Mutations in a nanobody designed against a bacterial sulfurtransferase

The target was a bacterial sulfurtransferase, or possibly one domain of it.

Target sequence: MKAWDAAGFPLERIGQMSVHELNARKASLQIIDVRSPGEWKKGHVPGAQHIFVPELAKRMAELDRNKPTAVYCGSGYRASIATSILKPQGFTDLWNVPGSWEAWKKAKLPVEGVDSK

The site was largely helical. Its helices presented the nonpolar side chains of V53, P54, I81 and I85 along with Y77, R78 and S84, while loops supplied further residues, including the target's F52.

Starting nanobody sequence: QVQLQESGGGSVQAGGSLRLSCVASGSEGPFYAMDWYRQAPGKQRELVAGIFHSGNTSYGDFVKGRFTISRDNAKNTVYLQMDSLKPEDTAVYYCAAYGMGPSFLFGFYWGHGTQVTVSS

The two are predicted to dock like this:
């Protein structure tokens, strides 16, 4: 009760996956990018699905709750909100990505969706 | 019903400061997260800053230490202190909150926005 109330979320009950592990496993994971549309358009993790975090509760039906699922945002803030939405809804194999998009870019991992237009 | 009301917007010269406030009402408990987003003409809405009920904060990359988010949990109010303002900060600033609404359902709630204009 107290631990998740302090942060508002049950942080220690989900898996942690480095950006390198995410990159190695990305073809087998349901990957959710919860950043803004503008952030998405500037590049994202290959194979990710875009659901802006304020829309997640009503767009959750687009997701398979039985698939291993990794959630990322810019730095982790919005991903924490997203996992708090998904976990009670039966997503039992959830993964946070420490450092999120910032860590992905810092590691110079592959980027999809970058377009000059 | 949840209502978010922004205030503190206006026009300021580059290098100046503004303090935005947003008062939230109508929730069935505290809002777990309260955020500021912004949207400039022709641009997509982007996160400026967010703060959890616990006090933990997050900032958009473009902030670069110029803005400070804070909250007063007793008043259900979030603040954005904006210093060293640039013309590129010109946008409508929206308050958003994540929490339990009147129907005991978690959701994101949005304010109407307040205009910030930063001139040369």
């Amino acid at each position: 009760m107290k631990a998740w109330d302090a942060a508002g979320f049950p942080l220690e009950r989900i898996g942690q996956m480095s950006v390198h592990e995410l990159n190695a496993r990305k073809a087998s994971l349901q990957i959710i990018d919860v950043r803004s549309p503008g952030e998405w358009k500037k590049g994202h993790v290959p194979g990710a699905q875009h659901i802006f975090v304020p829309e997640l509760a009503k767009r959750m039906a687009e997701l398979d709750r039985n698939k291993p699922t990794a959630v990322y945002c810019g730095s982790g803030y919005r991903a924490s909100i997203a996992t708090s939405i998904l976990k009670p809804q039966g997503f039992t194999d959830l993964w946070n990505v420490p450092g999120s998009w910032e860590a992905w870019k810092k590691a110079k991992l592959p980027v999809e969706g970058v377009d000059s237009k | 019903q949840v209502q978010l009301q922004e205030s503190g917007g206006g026009s300021v010269q580059a290098g100046g400061s503004l303090r935005l406030s947003c008062v939230a009402s109508g929730s069935e408990g505290p809002f777990y997260a309260m955020d500021w987003y912004r949207q400039a003409p022709g641009k997509q809405r982007e996160l400026v800053a967010g703060i959890f009920h616990s006090g933990n904060t997050s900032y958009g990359d473009f902030v670069k230490g110029r803005f400070t988010i804070s909250r007063d949990n007793a008043k259900n109010t979030v603040y954005l202190q904006m210093d060293s303002l640039k013309p590129e900060d010109t946008a409508v600033y929206y308050c958003a909150a994540y929490g339990m609404g009147p129907s005991f359902l978690f959701g994101f709630y949005w304010g109407h926005g307040t205009q910030v204009t930063v001139s040369s």

Both chains are numbered sequentially, without an antibody scheme. At the start, binder D35 in CDR1 and the backbone of I51 in CDR2 formed hydrogen bonds to target Y77. CDR3 lay against the nonpolar residues, and framework residues Y37, L47 and W110 met target F52, R78 and P54, respectively.

All structures and binding outcomes here were predicted by computation, and none was measured. Each trial mutated the best design so far, called the parent, and was compared with it.

Trial 1. G50L in CDR2 and Y98D in CDR3 were introduced together, and predicted affinity fell sharply. In the parent, G50 had grazed target Y77, while Y98 had rested against target F9, I81 and I85 and hydrogen-bonded to S84. The variant could not be placed reliably. A carboxylate is a poor match for that nonpolar patch, and leucine may have crowded Y77, but the two effects could not be separated.

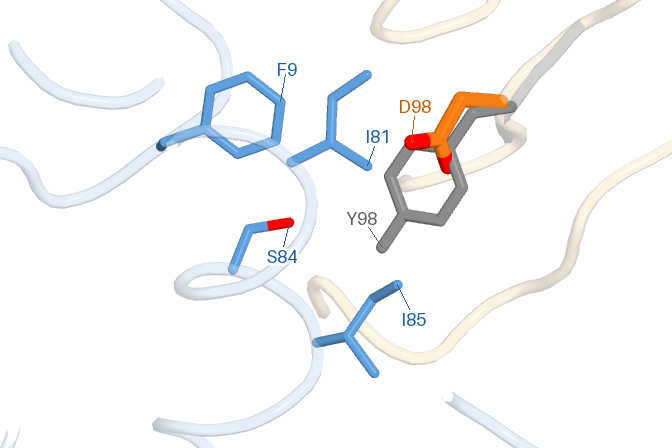
Y98D laid onto the parent's pose, with the old side chain in gray, the new one in orange and target F9, I81, S84 and I85 in blue. These views use one predicted model apiece and draw its polar contacts as dashes; the discussion ignores those that don't recur across predictions.

Trial 2. With F108I in CDR3, predicted affinity fell. The phenylalanine ring had touched target V53, P54 and I81, and no dependable pose emerged for its replacement. Since isoleucine is also hydrophobic, the result suggested that shape mattered here, with a branched chain fitting less well than the ring.

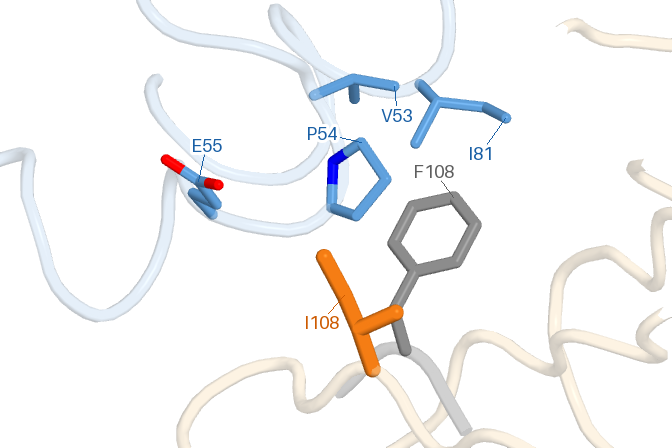
F108I beside target V53, P54, E55 and I81.

Trial 3. The CDR3 mutations Y98L and G101D lowered predicted affinity. Leucine kept position 98 nonpolar but had neither the aromatic face that had met target F9, I81 and I85 nor the hydroxyl to bond with S84. Binder G101 had made no consistent contact, though aspartate would add charge and restrict the backbone. The variant's pose was uncertain, and either mutation could have been responsible.

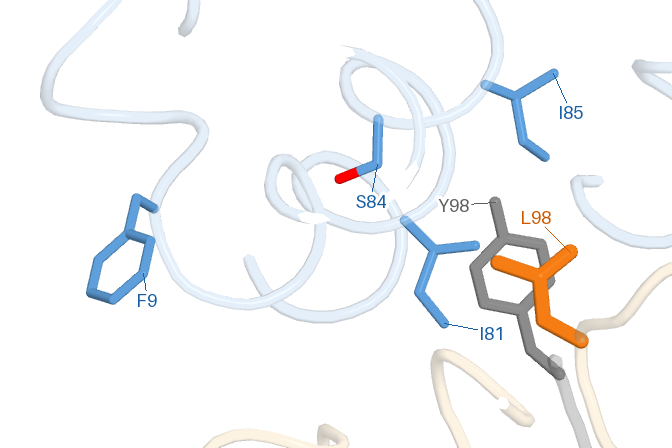
Y98L among target F9, I81, S84 and I85.

Trial 4. G50E was tried alone, and predicted affinity fell steeply. Glycine had only brushed target Y77, yet replacing it left the nanobody without a well-defined placement. A light contact need not mean there is room to spare: the lack of a side chain probably let Y77 approach closely, whereas glutamate brought both bulk and a charge that is costly to bury.

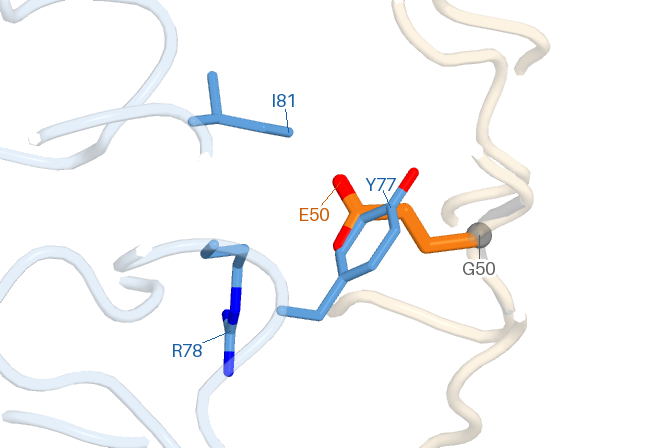
G50E laid onto the parent's pose, near target Y77, R78 and I81.

Trial 5. When F52L and S58G were combined in CDR2, predicted affinity rose sharply. Binder F52 had contacted target Y77 and I81, whereas leucine met only Y77. At binder position 58, serine's contact with Y77 dwindled to a light touch. The pose shifted, and binder S54 lost its hydrogen bond to the backbone of target A6. Smaller residues may have let the nanobody settle better around Y77, though neither mutation was tested alone. Both were carried forward.

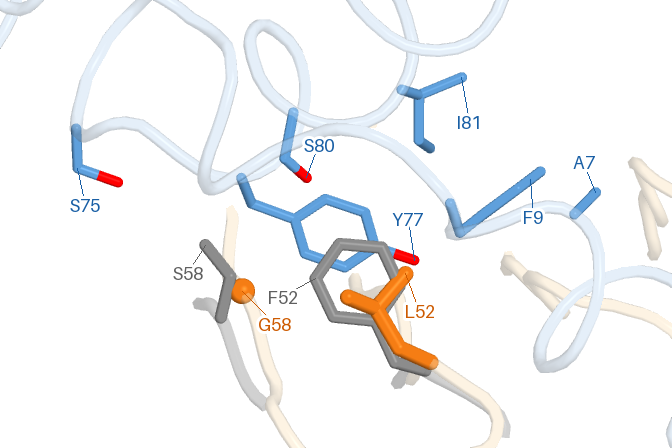
F52L and S58G with target A7, F9, S75, Y77, S80 and I81.

Trial 6. Pairing G50V in CDR2 with F104Y in CDR3 brought a large fall in predicted affinity. G50 had still skimmed target Y77, binder F104 had had no regular partner, and the variant found no convincing pose. Crowding at position 50 would agree with the leucine and glutamate results, although F104Y may have contributed.

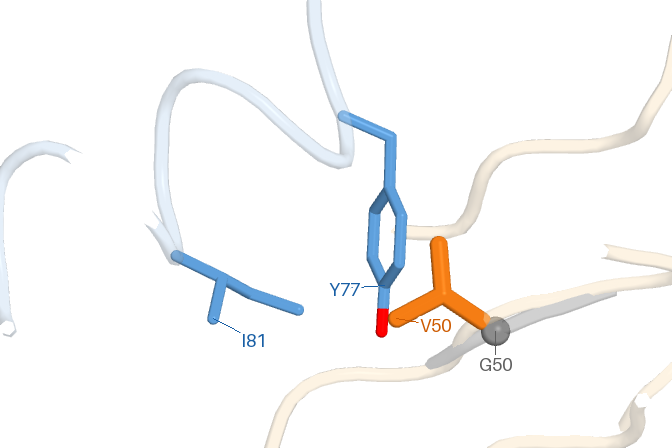
G50V laid onto the parent's pose, beside target Y77 and I81.

Trial 7. After I51W in CDR2, predicted affinity fell. Isoleucine and tryptophan both made the backbone hydrogen bond to target Y77, so the contacts did not explain the loss. The large indole gained no new partner and may have been awkward to accommodate within the nanobody itself.

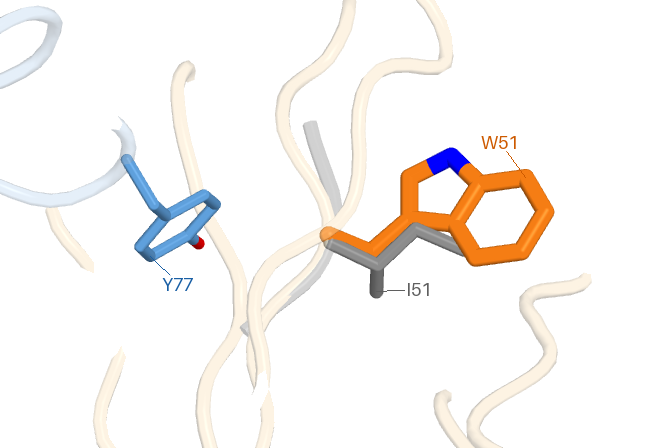
I51W next to target Y77.

Trial 8. F108Y in CDR3 raised predicted affinity. Where phenylalanine had reached target V53, P54 and I81, tyrosine lay against P54 alone, and elsewhere binder Y32 gained a contact with target W4. The added hydroxyl showed no hydrogen bond to the target, so the benefit may have been indirect, through a small adjustment of the loops. This variant became the parent.

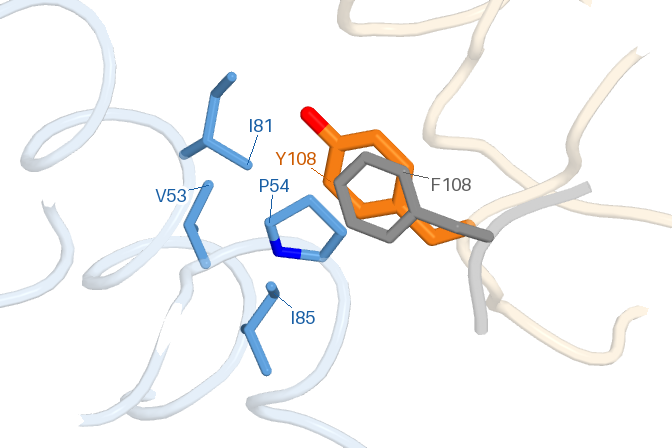
F108Y with target V53, P54, I81 and I85.

Trial 9. With A33S in CDR1, predicted affinity fell. Serine touched target I81 as alanine had, but a hydroxyl is probably less suited to that hydrocarbon neighbor. Binder Y37 also lost its contact with target P54. Binder D61 moved away from the like-charged target E39, but any relief from repulsion was evidently too small to compensate.

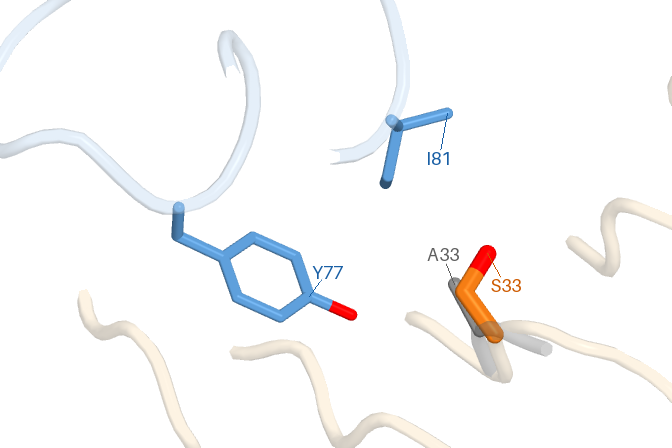
A33S near target Y77 and I81.

Trial 10. G29S in CDR1 and G58T in CDR2 were made together, and predicted affinity dropped far below the parent's. Both residues gained contact: S29 brushed target W4, where glycine had had no steady partner, and T58 lay more fully against target Y77. However, binder Y32 parted from target S84 and binder Y37 from target P54, while binder D61 again left target E39. Threonine may have held the surfaces apart, in keeping with trial 5, but its effect was not isolated.

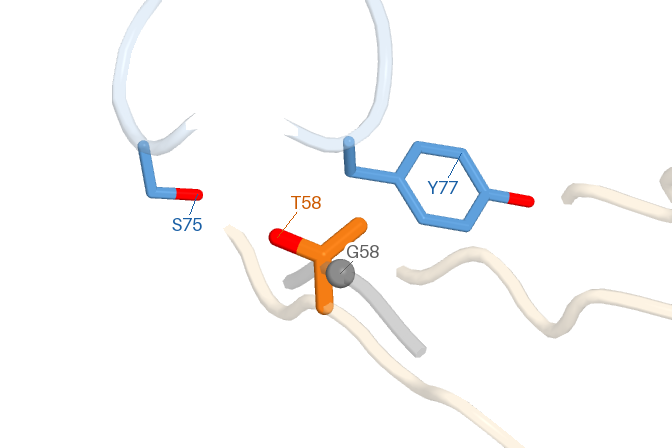
G58T beside target S75 and Y77.

Trial 11. G29K in CDR1 was combined with Y108P in CDR3, and predicted affinity rose. Position 29 made no lasting contact before or after, and proline kept tyrosine's contact with target P54. The pose shifted, with binder Y32 giving up target W4 and gaining a hydrogen bond to target S84, and binder D61 leaving the like-charged target E102. Proline's compact, rigid ring may have favored this arrangement, though the lysine could have shared the credit. Both mutations were retained.

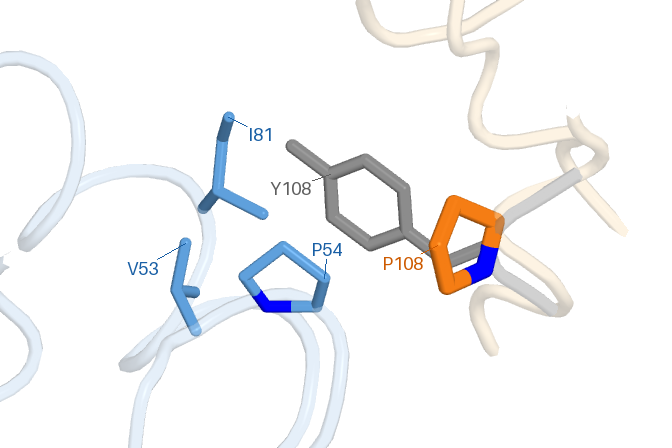
Y108P with target V53, P54 and I81.

Trial 12. P102L in CDR3 left predicted affinity about the same. Proline had lightly touched target A3 and W4, and leucine grazed only W4. Binder Y32 regained its contact with W4 without evident benefit. Position 102 seemed too peripheral for a larger hydrophobic side chain to help, and the parent was kept.

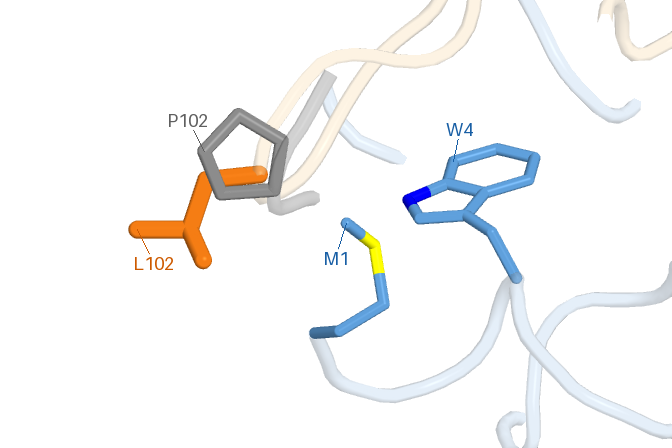
P102L near target M1 and W4.

Trial 13. When L105G was made in CDR3, predicted affinity fell. Leucine had nestled against target W4, S84 and I85, and glycine held none of these contacts. In a shifted pose, binder F106 reached target A57 and I85, but binder Q44 lost its hydrogen bond to target K41 and binder R45 its contact with target F52. The leucine appeared to anchor the loop in a way its neighbor could not replace.

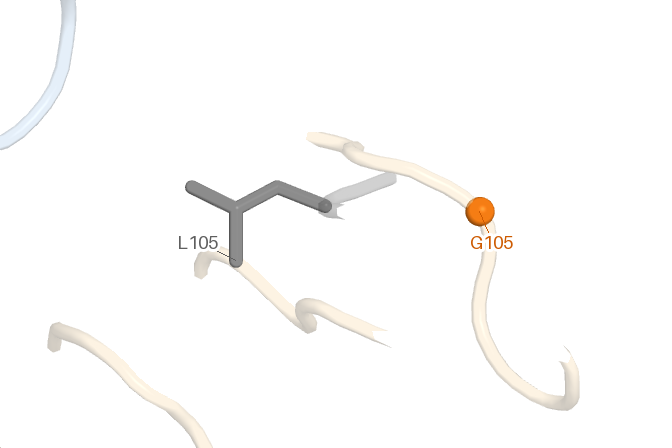
L105G with the parent laid onto the new pose and no target residue close enough to be drawn.

Trial 14. D35I in CDR1 and G50M in CDR2 produced a steep fall in predicted affinity. D35 had touched and hydrogen-bonded to target Y77, with G50 just within reach of the same residue. The variant adopted a different pose, with I35 against target I85 and M50 against target V53 and P54. Losing the hydrogen bond, filling the space beside Y77, or both probably undid the original fit, and the new nonpolar contacts did not make up for it.

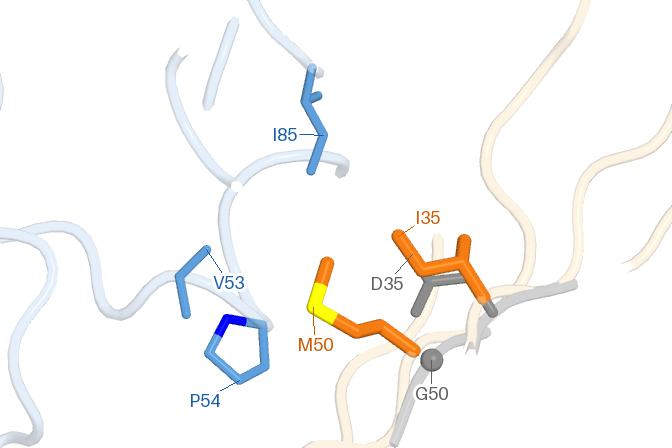
D35I and G50M with the parent laid onto the new pose, near target V53, P54 and I85.

Trial 15. With P102S, predicted affinity held roughly level. Proline's faint contacts with target A3 and W4 disappeared, and serine formed no steady ones. As in trial 12, the side chain at this position appeared to matter little, and the mutation was not kept.

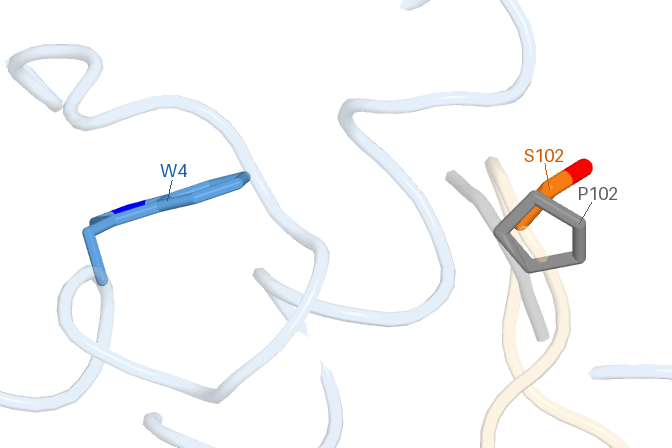
P102S near target W4.

Trial 16. S103K in CDR3 made no appreciable difference to predicted affinity. Serine had skimmed target W4 and P88, and lysine added only a glancing contact with target F9. Its charge could probably remain in water at the rim of the interface. The parent stayed as it was.

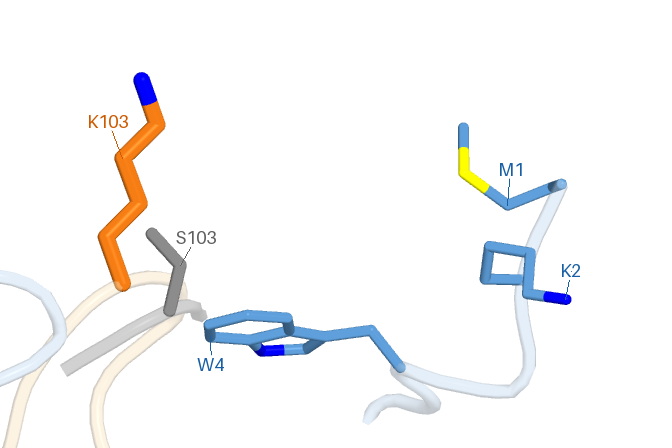
S103K with target M1, K2 and W4.

Trial 17. L105W and P108R were paired in CDR3, and predicted affinity fell sharply. L105 had fitted against target W4, S84 and I85, and P108 against target P54, but the variant could not be positioned with confidence. Tryptophan may have been too large for the leucine's place, and arginine too long and polar for the P54 surface. Either could account for the loss.

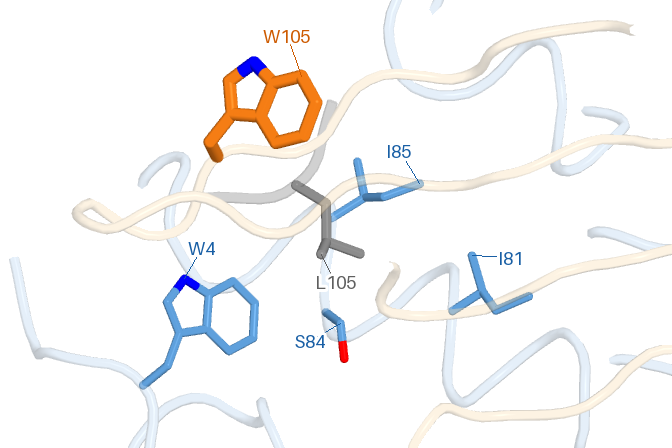
L105W laid onto the parent's pose, among target W4, I81, S84 and I85.

The best design was the one from trial 11. It differed from the start by G29K, F52L, S58G and F108P, the last reached by way of tyrosine. Its predicted affinity was far above that of the starting nanobody, and its interface was modeled with confidence.

Final nanobody sequence: QVQLQESGGGSVQAGGSLRLSCVASGSEKPFYAMDWYRQAPGKQRELVAGILHSGNTGYGDFVKGRFTISRDNAKNTVYLQMDSLKPEDTAVYYCAAYGMGPSFLFGPYWGHGTQVTVSS

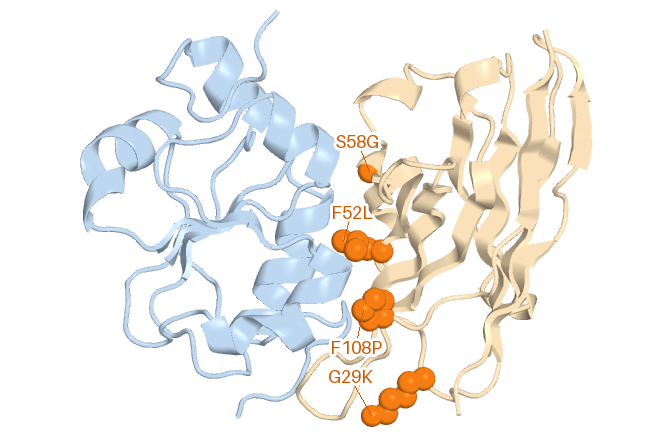
The final complex, with the target in pale blue, the binder in pale orange and the side chains that differ from the start as orange spheres.

The predictions favored a close, uncrowded fit around target Y77. On the binder, that meant hydrogen bonds from D35 and the I51 backbone, glycine at 50, and the pairing of leucine at 52 with glycine at 58. Target I81 was covered by binder A33, Y98 and Y32, the last also bonding to target S84. A medium-sized aliphatic residue, binder L105, suited target W4, S84 and I85, while the binder's G101 backbone bonded to W4.

At target P54, the favored designs had a ring at binder position 108, with tyrosine preferred to phenylalanine and proline doing better still in company with G29K. Framework residues Y37 and W110 met P54 too, and Q44, R45 and L47 extended the interface to target K41, F52 and R78, respectively. Binder positions 102 and 103 tolerated the changes tried but offered no gain.

Among single mutations, the predictions disfavored glutamate at 50, tryptophan at 51, serine at 33, isoleucine at 108 and glycine at 105. Paired mutations argued, less directly, against other side chains at 50, threonine at 58, replacing D35 or Y98, and adding bulk at 105 or charge at 108. Extra contact alone did not raise predicted affinity, and the largest gain came from making two side chains beside target Y77 smaller.